The target is the globin domain of flavohemoprotein from Xylella fastidiosa.

Target sequence: SFSPHTITLIKSTVPLLAEHGTTIIEAMYHRLFEDPQIEALFNQANQKNGTQIHALAGAILAYARNIDNPGVLASAIERIAQKHVGYAIHPEHYPHVATALLGAIKKVLGDVATSEVLEAWGEAYWFIANLLKDREA

Starting minibinder sequence: SEESRRSAIMTFLIFILAQAALFEIWFEANKDKSDDPEAVREMERAIDQLFEVIEEAMREGSLSDEQLQRIMSLNNRILELQ

Computed backbone of the complex, before any changes:
Amino acid sequence: SFSPHTITLIKSTVPLLAEHGTTIIEAMYHRLFEDPQIEALFNQANQKNGTQIHALAGAILAYARNIDNPGVLASAIERIAQKHVGYAIHPEHYPHVATALLGAIKKVLGDVATSEVLEAWGEAYWFIANLLKDREA
Amino acid sequence: SEESRRSAIMTFLIFILAQAALFEIWFEANKDKSDDPEAVREMERAIDQLFEVIEEAMREGSLSDEQLQRIMSLNNRILELQ
């Protein structure tokens, strides 16, 4: 699980994530949309109602709120592990998503997004990303 | 190019896969707090199905319009159930 320092930093962002989550996701999409082929996929995914933006904003907020709940995280890991998946395919793309997420957090949260806060979110992202990359059983 | 398109599809799928994992965390945090057992079962099924369609697309190295529509439908259903 995460260190108390990391938990404190992630928890400090919760009020701003609750207030500005969709703005953070929009900024994340803007950073990914610099590649026209990714932009086309995102436009298709968000047609009309912004469903993808709201889904991801809600999901990130839930993660931040539960960052200090090792029982919830362990249960989620177990359920993900039970799925028959080989997510190690194409691992080179996980850093691109990390860069977009951290850039969006920095842009939208401003002074709150200190280097320590960004490092904490990097740890939180890579916790999920490594879980997904490394599942063999 | 075809390589660039495949790379863009994989980046998108990894983005959606991370989201699916986060939905699992939300589900685990909230499943015991619900007073609607059928909504809990529907949420669980929707999340499982989302992982399944993402895995299929990643294994194929492609994303059909049908798969994309399925992903969007599942995302919407999960939001409705939250």

All structures and outcomes described here come from computation, and none has been measured.

The first candidate, I14A, ranks about level with the starting design. In the binder's first helix, Ile14 lies against target His93 and Tyr94, while alanine reaches only Tyr94. The larger side chain apparently adds little, and the starting design is retained.

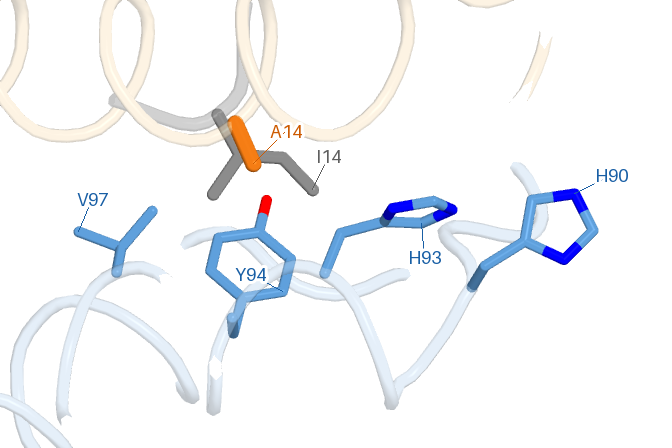
I14A is shown with the old side chain in gray, the new one in orange, and target His90, His93, Tyr94 and Val97 in blue. Each close-up shows one of several predicted models, with close polar atoms joined by dashes; the text follows the consensus of the predictions, so the two can differ.

T11K+E28M ranks worse than the starting design and is set aside. Lysine keeps the contacts of binder Thr11 with target Ile38 and His93 but loses the hydrogen bond to His93. Further along the first helix, methionine still meets target Ser75 and Ala76 but cannot reproduce glutamate's salt bridge to Arg79. Either substitution could be responsible.

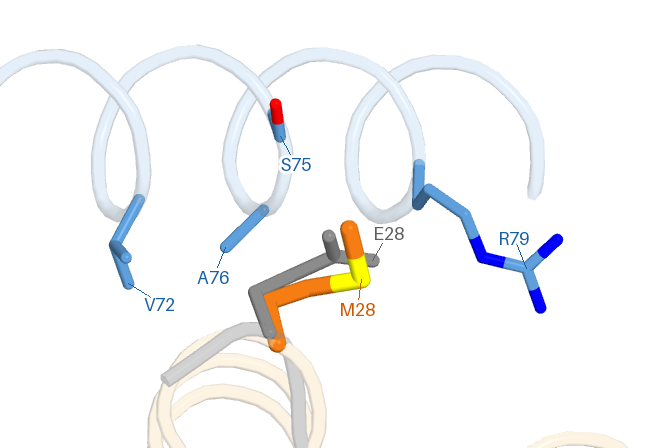
E28M is shown beside target Ser75, Ala76 and Arg79.

I25L+W26V+L79N underperforms in silico and is dropped. Binder Leu25 keeps isoleucine's partners and adds target Ile128, while the much smaller Val26 meets target Ala59 instead of Ala62. In the third helix, binder Leu79 rests on target His54 and Ala55, whereas asparagine only grazes Thr51 and Ala55. Lost nonpolar surface may matter, but the three effects cannot be separated.

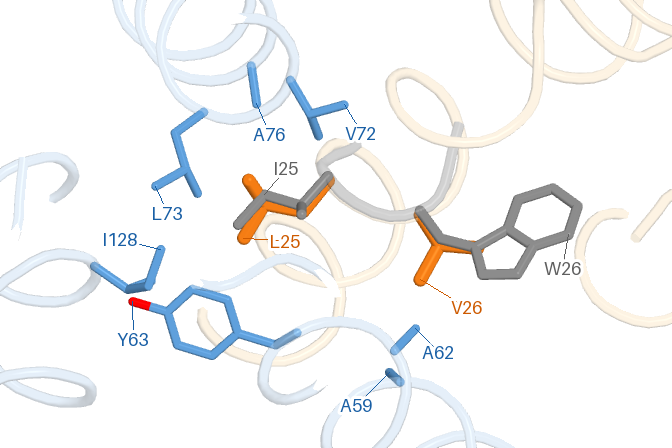
I25L and W26V appear with target Ala59, Ala62, Tyr63, Leu73 and Ile128.

I14A+A18I+E44K ranks slightly better and becomes the best design so far. Binder Ala18 scarcely reaches the target, but isoleucine fits among its Tyr94, Tyr125, Ile128, Ala129 and Leu132. In the second helix, E44K replaces a salt bridge to target Arg79 with two neighboring positive charges. Since I14A alone is neutral, one plausible reading is that filling the hydrophobic pocket outweighs an electrostatic cost.

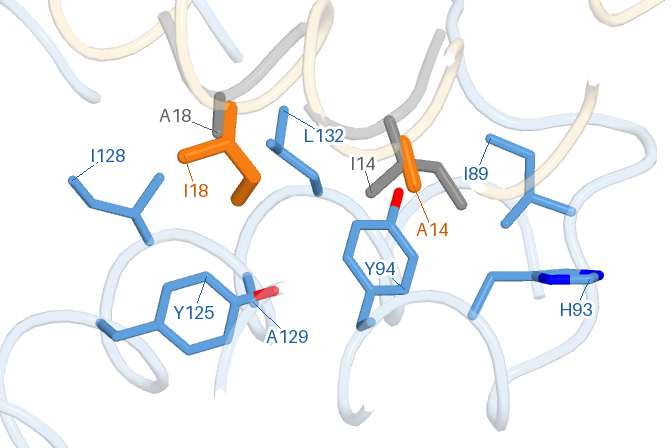
I14A and A18I are shown among target Ile89, Tyr94, Tyr125, Ile128 and Leu132.

A14Y is inferior by the score, so alanine stays. Binder Ala14 touches target Ile89 and Tyr94, and tyrosine adds His93, Val97 and a hydrogen bond to Tyr125. However, binder Ile18 loses contact with target Tyr94. The position accepts alanine or isoleucine, but an aromatic ring may crowd its neighbors despite making more contacts itself.

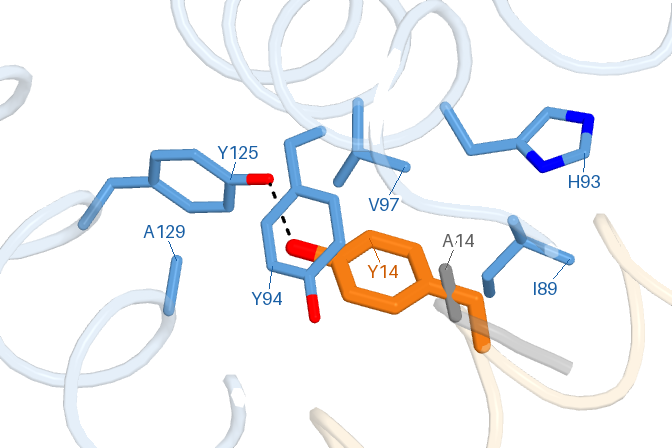
A14Y is shown with target Ile89, His93, Tyr94, Val97 and Tyr125.

G61E+L79S outperforms the best design so far in silico and is carried forward. Binder Glu61, in a loop, brushes target His90, where glycine has no steady partner. Binder Ser79 gives up leucine's contacts with target His54 and Ala55 but hydrogen bonds to the backbone of Thr51, and binder Gln82 gains a similar bond to target Ala55. These polar contacts may suit this patch, although neither substitution is tested alone.

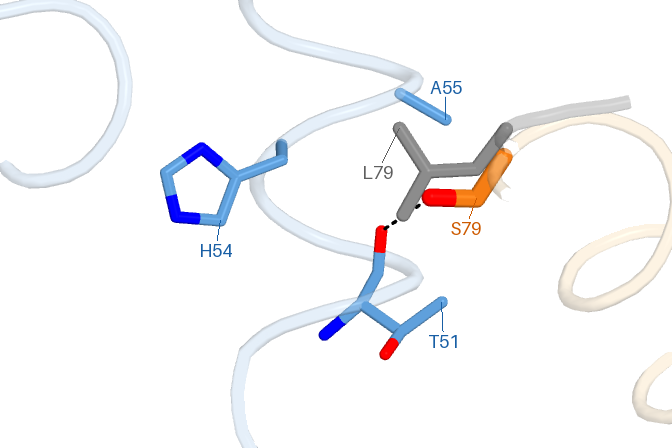
L79S appears beside target Thr51, His54 and Ala55.

I25L+Q69F+Q82K ranks worse and is discarded. Leucine at binder position 25 loses target Leu73, and lysine at 82 loses the hydrogen bond to the backbone of target Ala55. Phenylalanine at 69 only skims target Gln44, probably leaving its nonpolar ring largely exposed. Any of these could contribute.

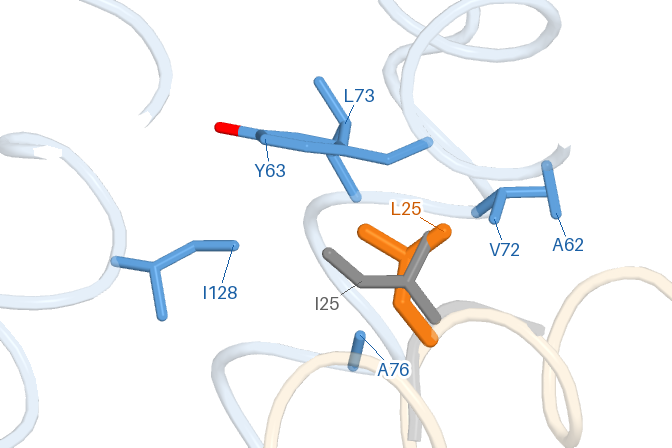
I25L is shown with target Tyr63, Leu73 and Ala76.

Q69K is superior by the score and is kept. In the binder's third helix, Gln69 makes marginal contact with target Gln44 and Ala45, and lysine makes no steady contact at all. Elsewhere, binder Ala14 and Ala29 pick up target His93 and Val72, respectively, but the contacts offer no clear explanation for the gain.

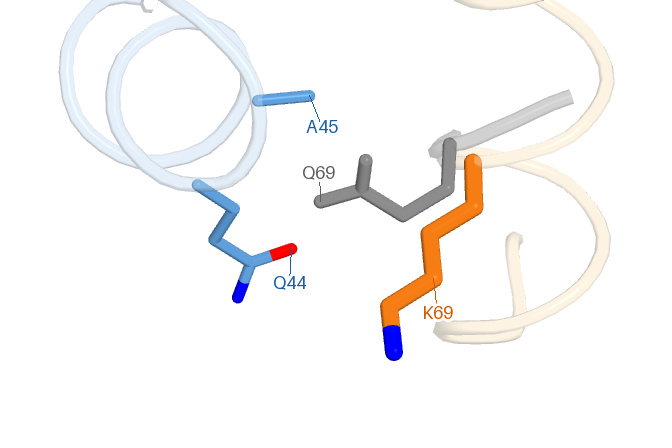
Q69K is shown with target Gln44 and Ala45.

T11I leaves the ranking essentially unchanged and is not adopted. Like binder Thr11, isoleucine lies against target Ile38 and His96, but it trades the hydrogen bond to His93 for simple packing. Both side chains are uncharged and beta-branched, suggesting that these properties matter more here than the hydroxyl group.

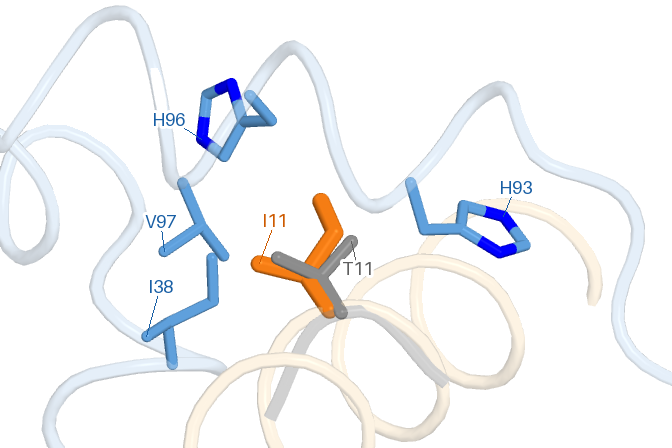
T11I appears among target Ile38, His93 and His96.

S7H+F23H ranks on a par with the best design so far, which stands. Binder Ser7 hardly meets target His93, whereas histidine hydrogen bonds to both Glu92 and His93. Meanwhile, histidine at binder position 23 loses phenylalanine's contact with target Ala59, and binder Thr11 loses its bond to target His93. Gains and losses may cancel, or each may be small.

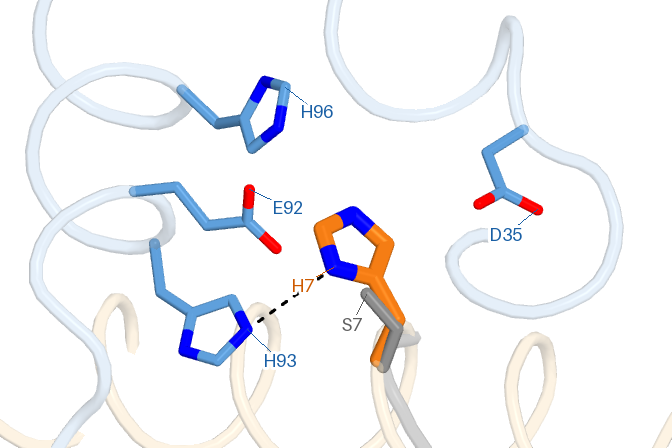
S7H is shown with target Asp35, Glu92, His93 and His96.

T11D+A21I ranks far worse and is rejected. Binder Asp11 hydrogen bonds to target His96 as well as His93, and binder Ile21 turns alanine's faint contacts with target Ile80, Ile128 and Leu132 into full ones. These apparent gains do not explain the result. Stripping water from a carboxylate may cost more than its hydrogen bonds repay, or isoleucine may be too bulky.

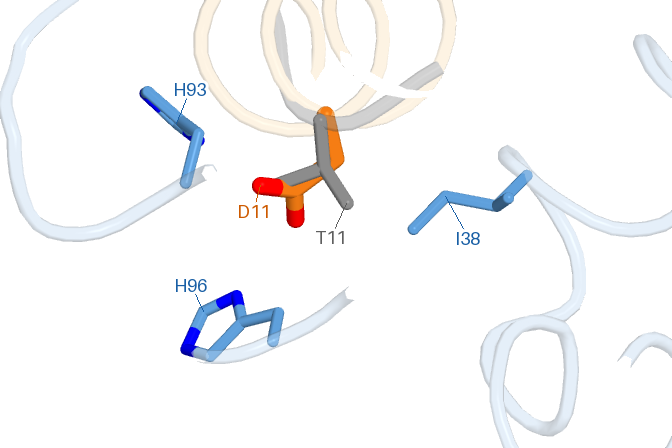
T11D appears beside target Ile38, His93 and His96.

E28H performs about equally in silico, and glutamate stays. Histidine preserves the contacts with target Ser75 and Ala76 but forfeits the salt bridge to Arg79. That bridge seems dispensable, perhaps because other binder acids pair with the same arginine. This also casts some suspicion on T11K in the earlier T11K+E28M candidate.

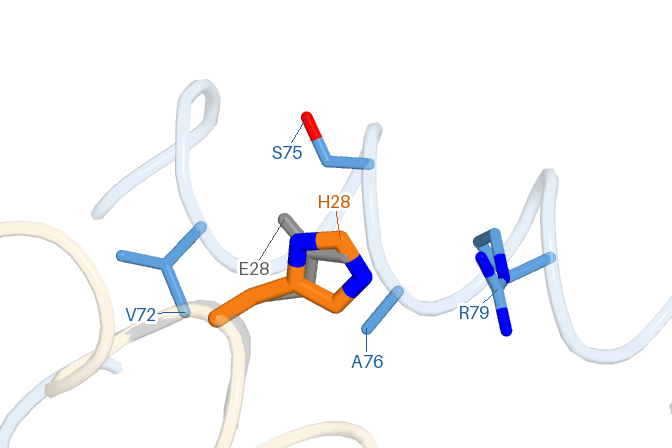
E28H is shown with target Val72, Ser75, Ala76 and Arg79.

A8F+E55W is inferior by the score and goes no further. Phenylalanine at binder position 8 meets target Asp35 and Ile38 instead of Gln37, and binder Ser4 loses its hydrogen bond to that glutamine. In the second helix, binder Trp55 stays against target His84 and bonds to its backbone. Binder Phe12 also changes partners, so added bulk may disturb the seating of the first helix.

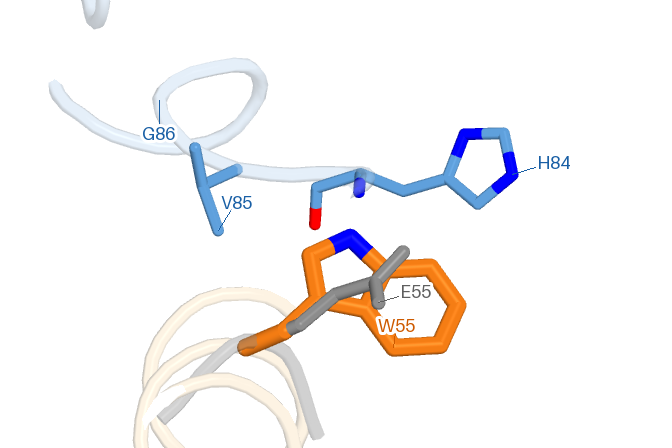
E55W appears with target His84, Val85 and Gly86.

L17K ranks slightly better and is carried forward. Like leucine, this first-helix lysine lies along target Leu132, but its amino group adds hydrogen bonds to target His84 and the backbone of Leu132. With no other contacts changing, the small gain probably comes from adding a polar tip while preserving hydrocarbon contact.

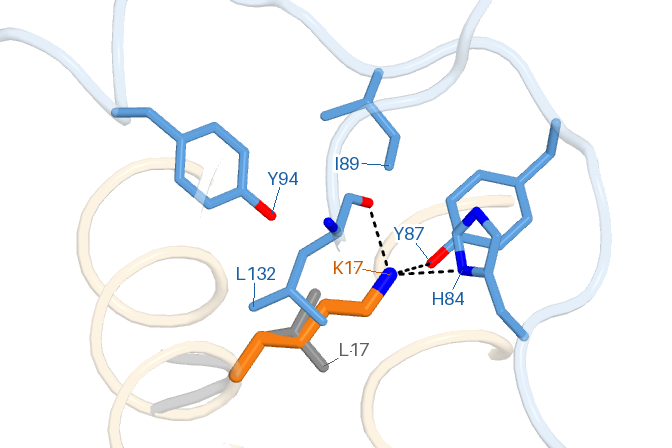
L17K is shown among target His84, Tyr87, Ile89 and Leu132.

I18E+K44W underperforms in silico and is not kept. Binder Glu18 hydrogen bonds to target Tyr125 but loses isoleucine's contacts with Ile128 and Ala129. Binder Trp44 removes the like charge beside target Arg79 and gains a backbone hydrogen bond with it. Placing a charge in the hydrophobic pocket seems the likelier problem, though this pairing cannot prove it.

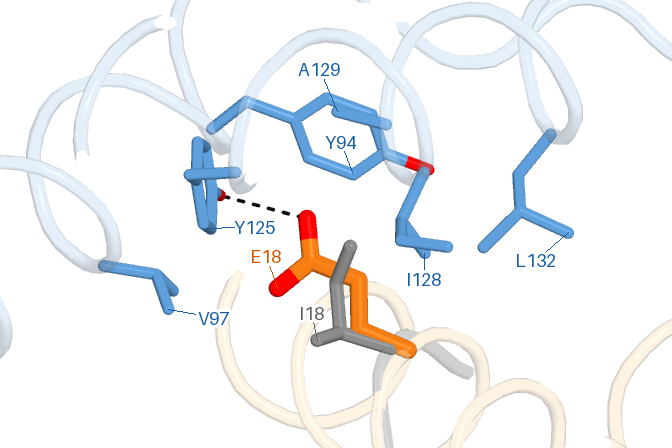
I18E appears among target Tyr94, Tyr125, Ile128, Ala129 and Leu132.

T11D+F12Y+Q82L is far inferior by the score and is dropped. Binder Asp11 bonds to target His93 and His96 but loses threonine's contact with Ile38. Tyrosine at binder position 12 keeps target Phe42 while exchanging Leu41 and Ala45 for Phe33, and leucine at 82 loses the bond to target Ala55. Both large declines share T11D, which implicates aspartate without isolating it.

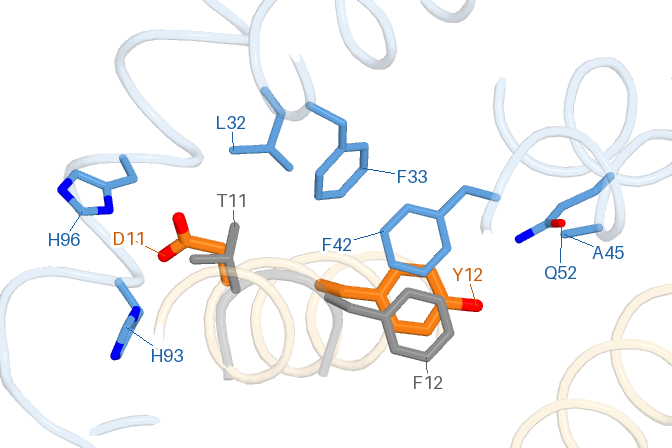
T11D and F12Y are shown with target Phe33, Phe42, Ala45, His93 and His96.

The best design overall carries I14A+L17K+A18I+E44K+G61E+Q69K+L79S. It ranks far better than the start, and its interface is predicted with confidence.

Final sequence: SEESRRSAIMTFLAFIKIQAALFEIWFEANKDKSDDPEAVREMKRAIDQLFEVIEEAMREESLSDEQLKRIMSLNNRISELQ

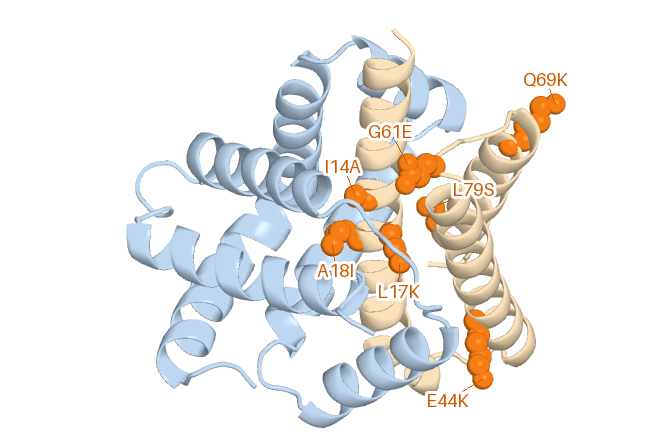
The final complex has the target in pale blue, the binder in pale orange and the substituted side chains as orange spheres.

The predictions favor a binder whose first helix carries the interface on a largely hydrophobic face. Binder Phe12 sits against target Leu41, Phe42 and Ala45, binder Phe15 against target Met28, Tyr29 and Leu56, and binder Leu22 and Ile25 against target Tyr63 and Ile128. Position 18 appears to want a branched nonpolar side chain for the pocket lined by target Tyr94, Tyr125 and Leu132. Alanine or isoleucine suits position 14, threonine or isoleucine suits 11, and lysine has a slight advantage at 17.

Around this core, the favored design is more polar. Binder Glu24 and Asp48 pair with target Arg79, while the bridge from binder Glu28 appears optional. Binder Glu61 and Ser79 are favored together, Lys69 helps for no evident reason, and Gln82 bonds to the target backbone.

The predictions argue against tyrosine at binder position 14. On the weaker evidence of combined substitutions, they also discourage charge at 11 or 18, especially aspartate at 11, as well as leucine at 25, replacement of Gln82, and large aromatics at 8 and 55 together. Extra contacts alone are a poor guide to predicted binding, since a side chain must also suit its surroundings in size and polarity.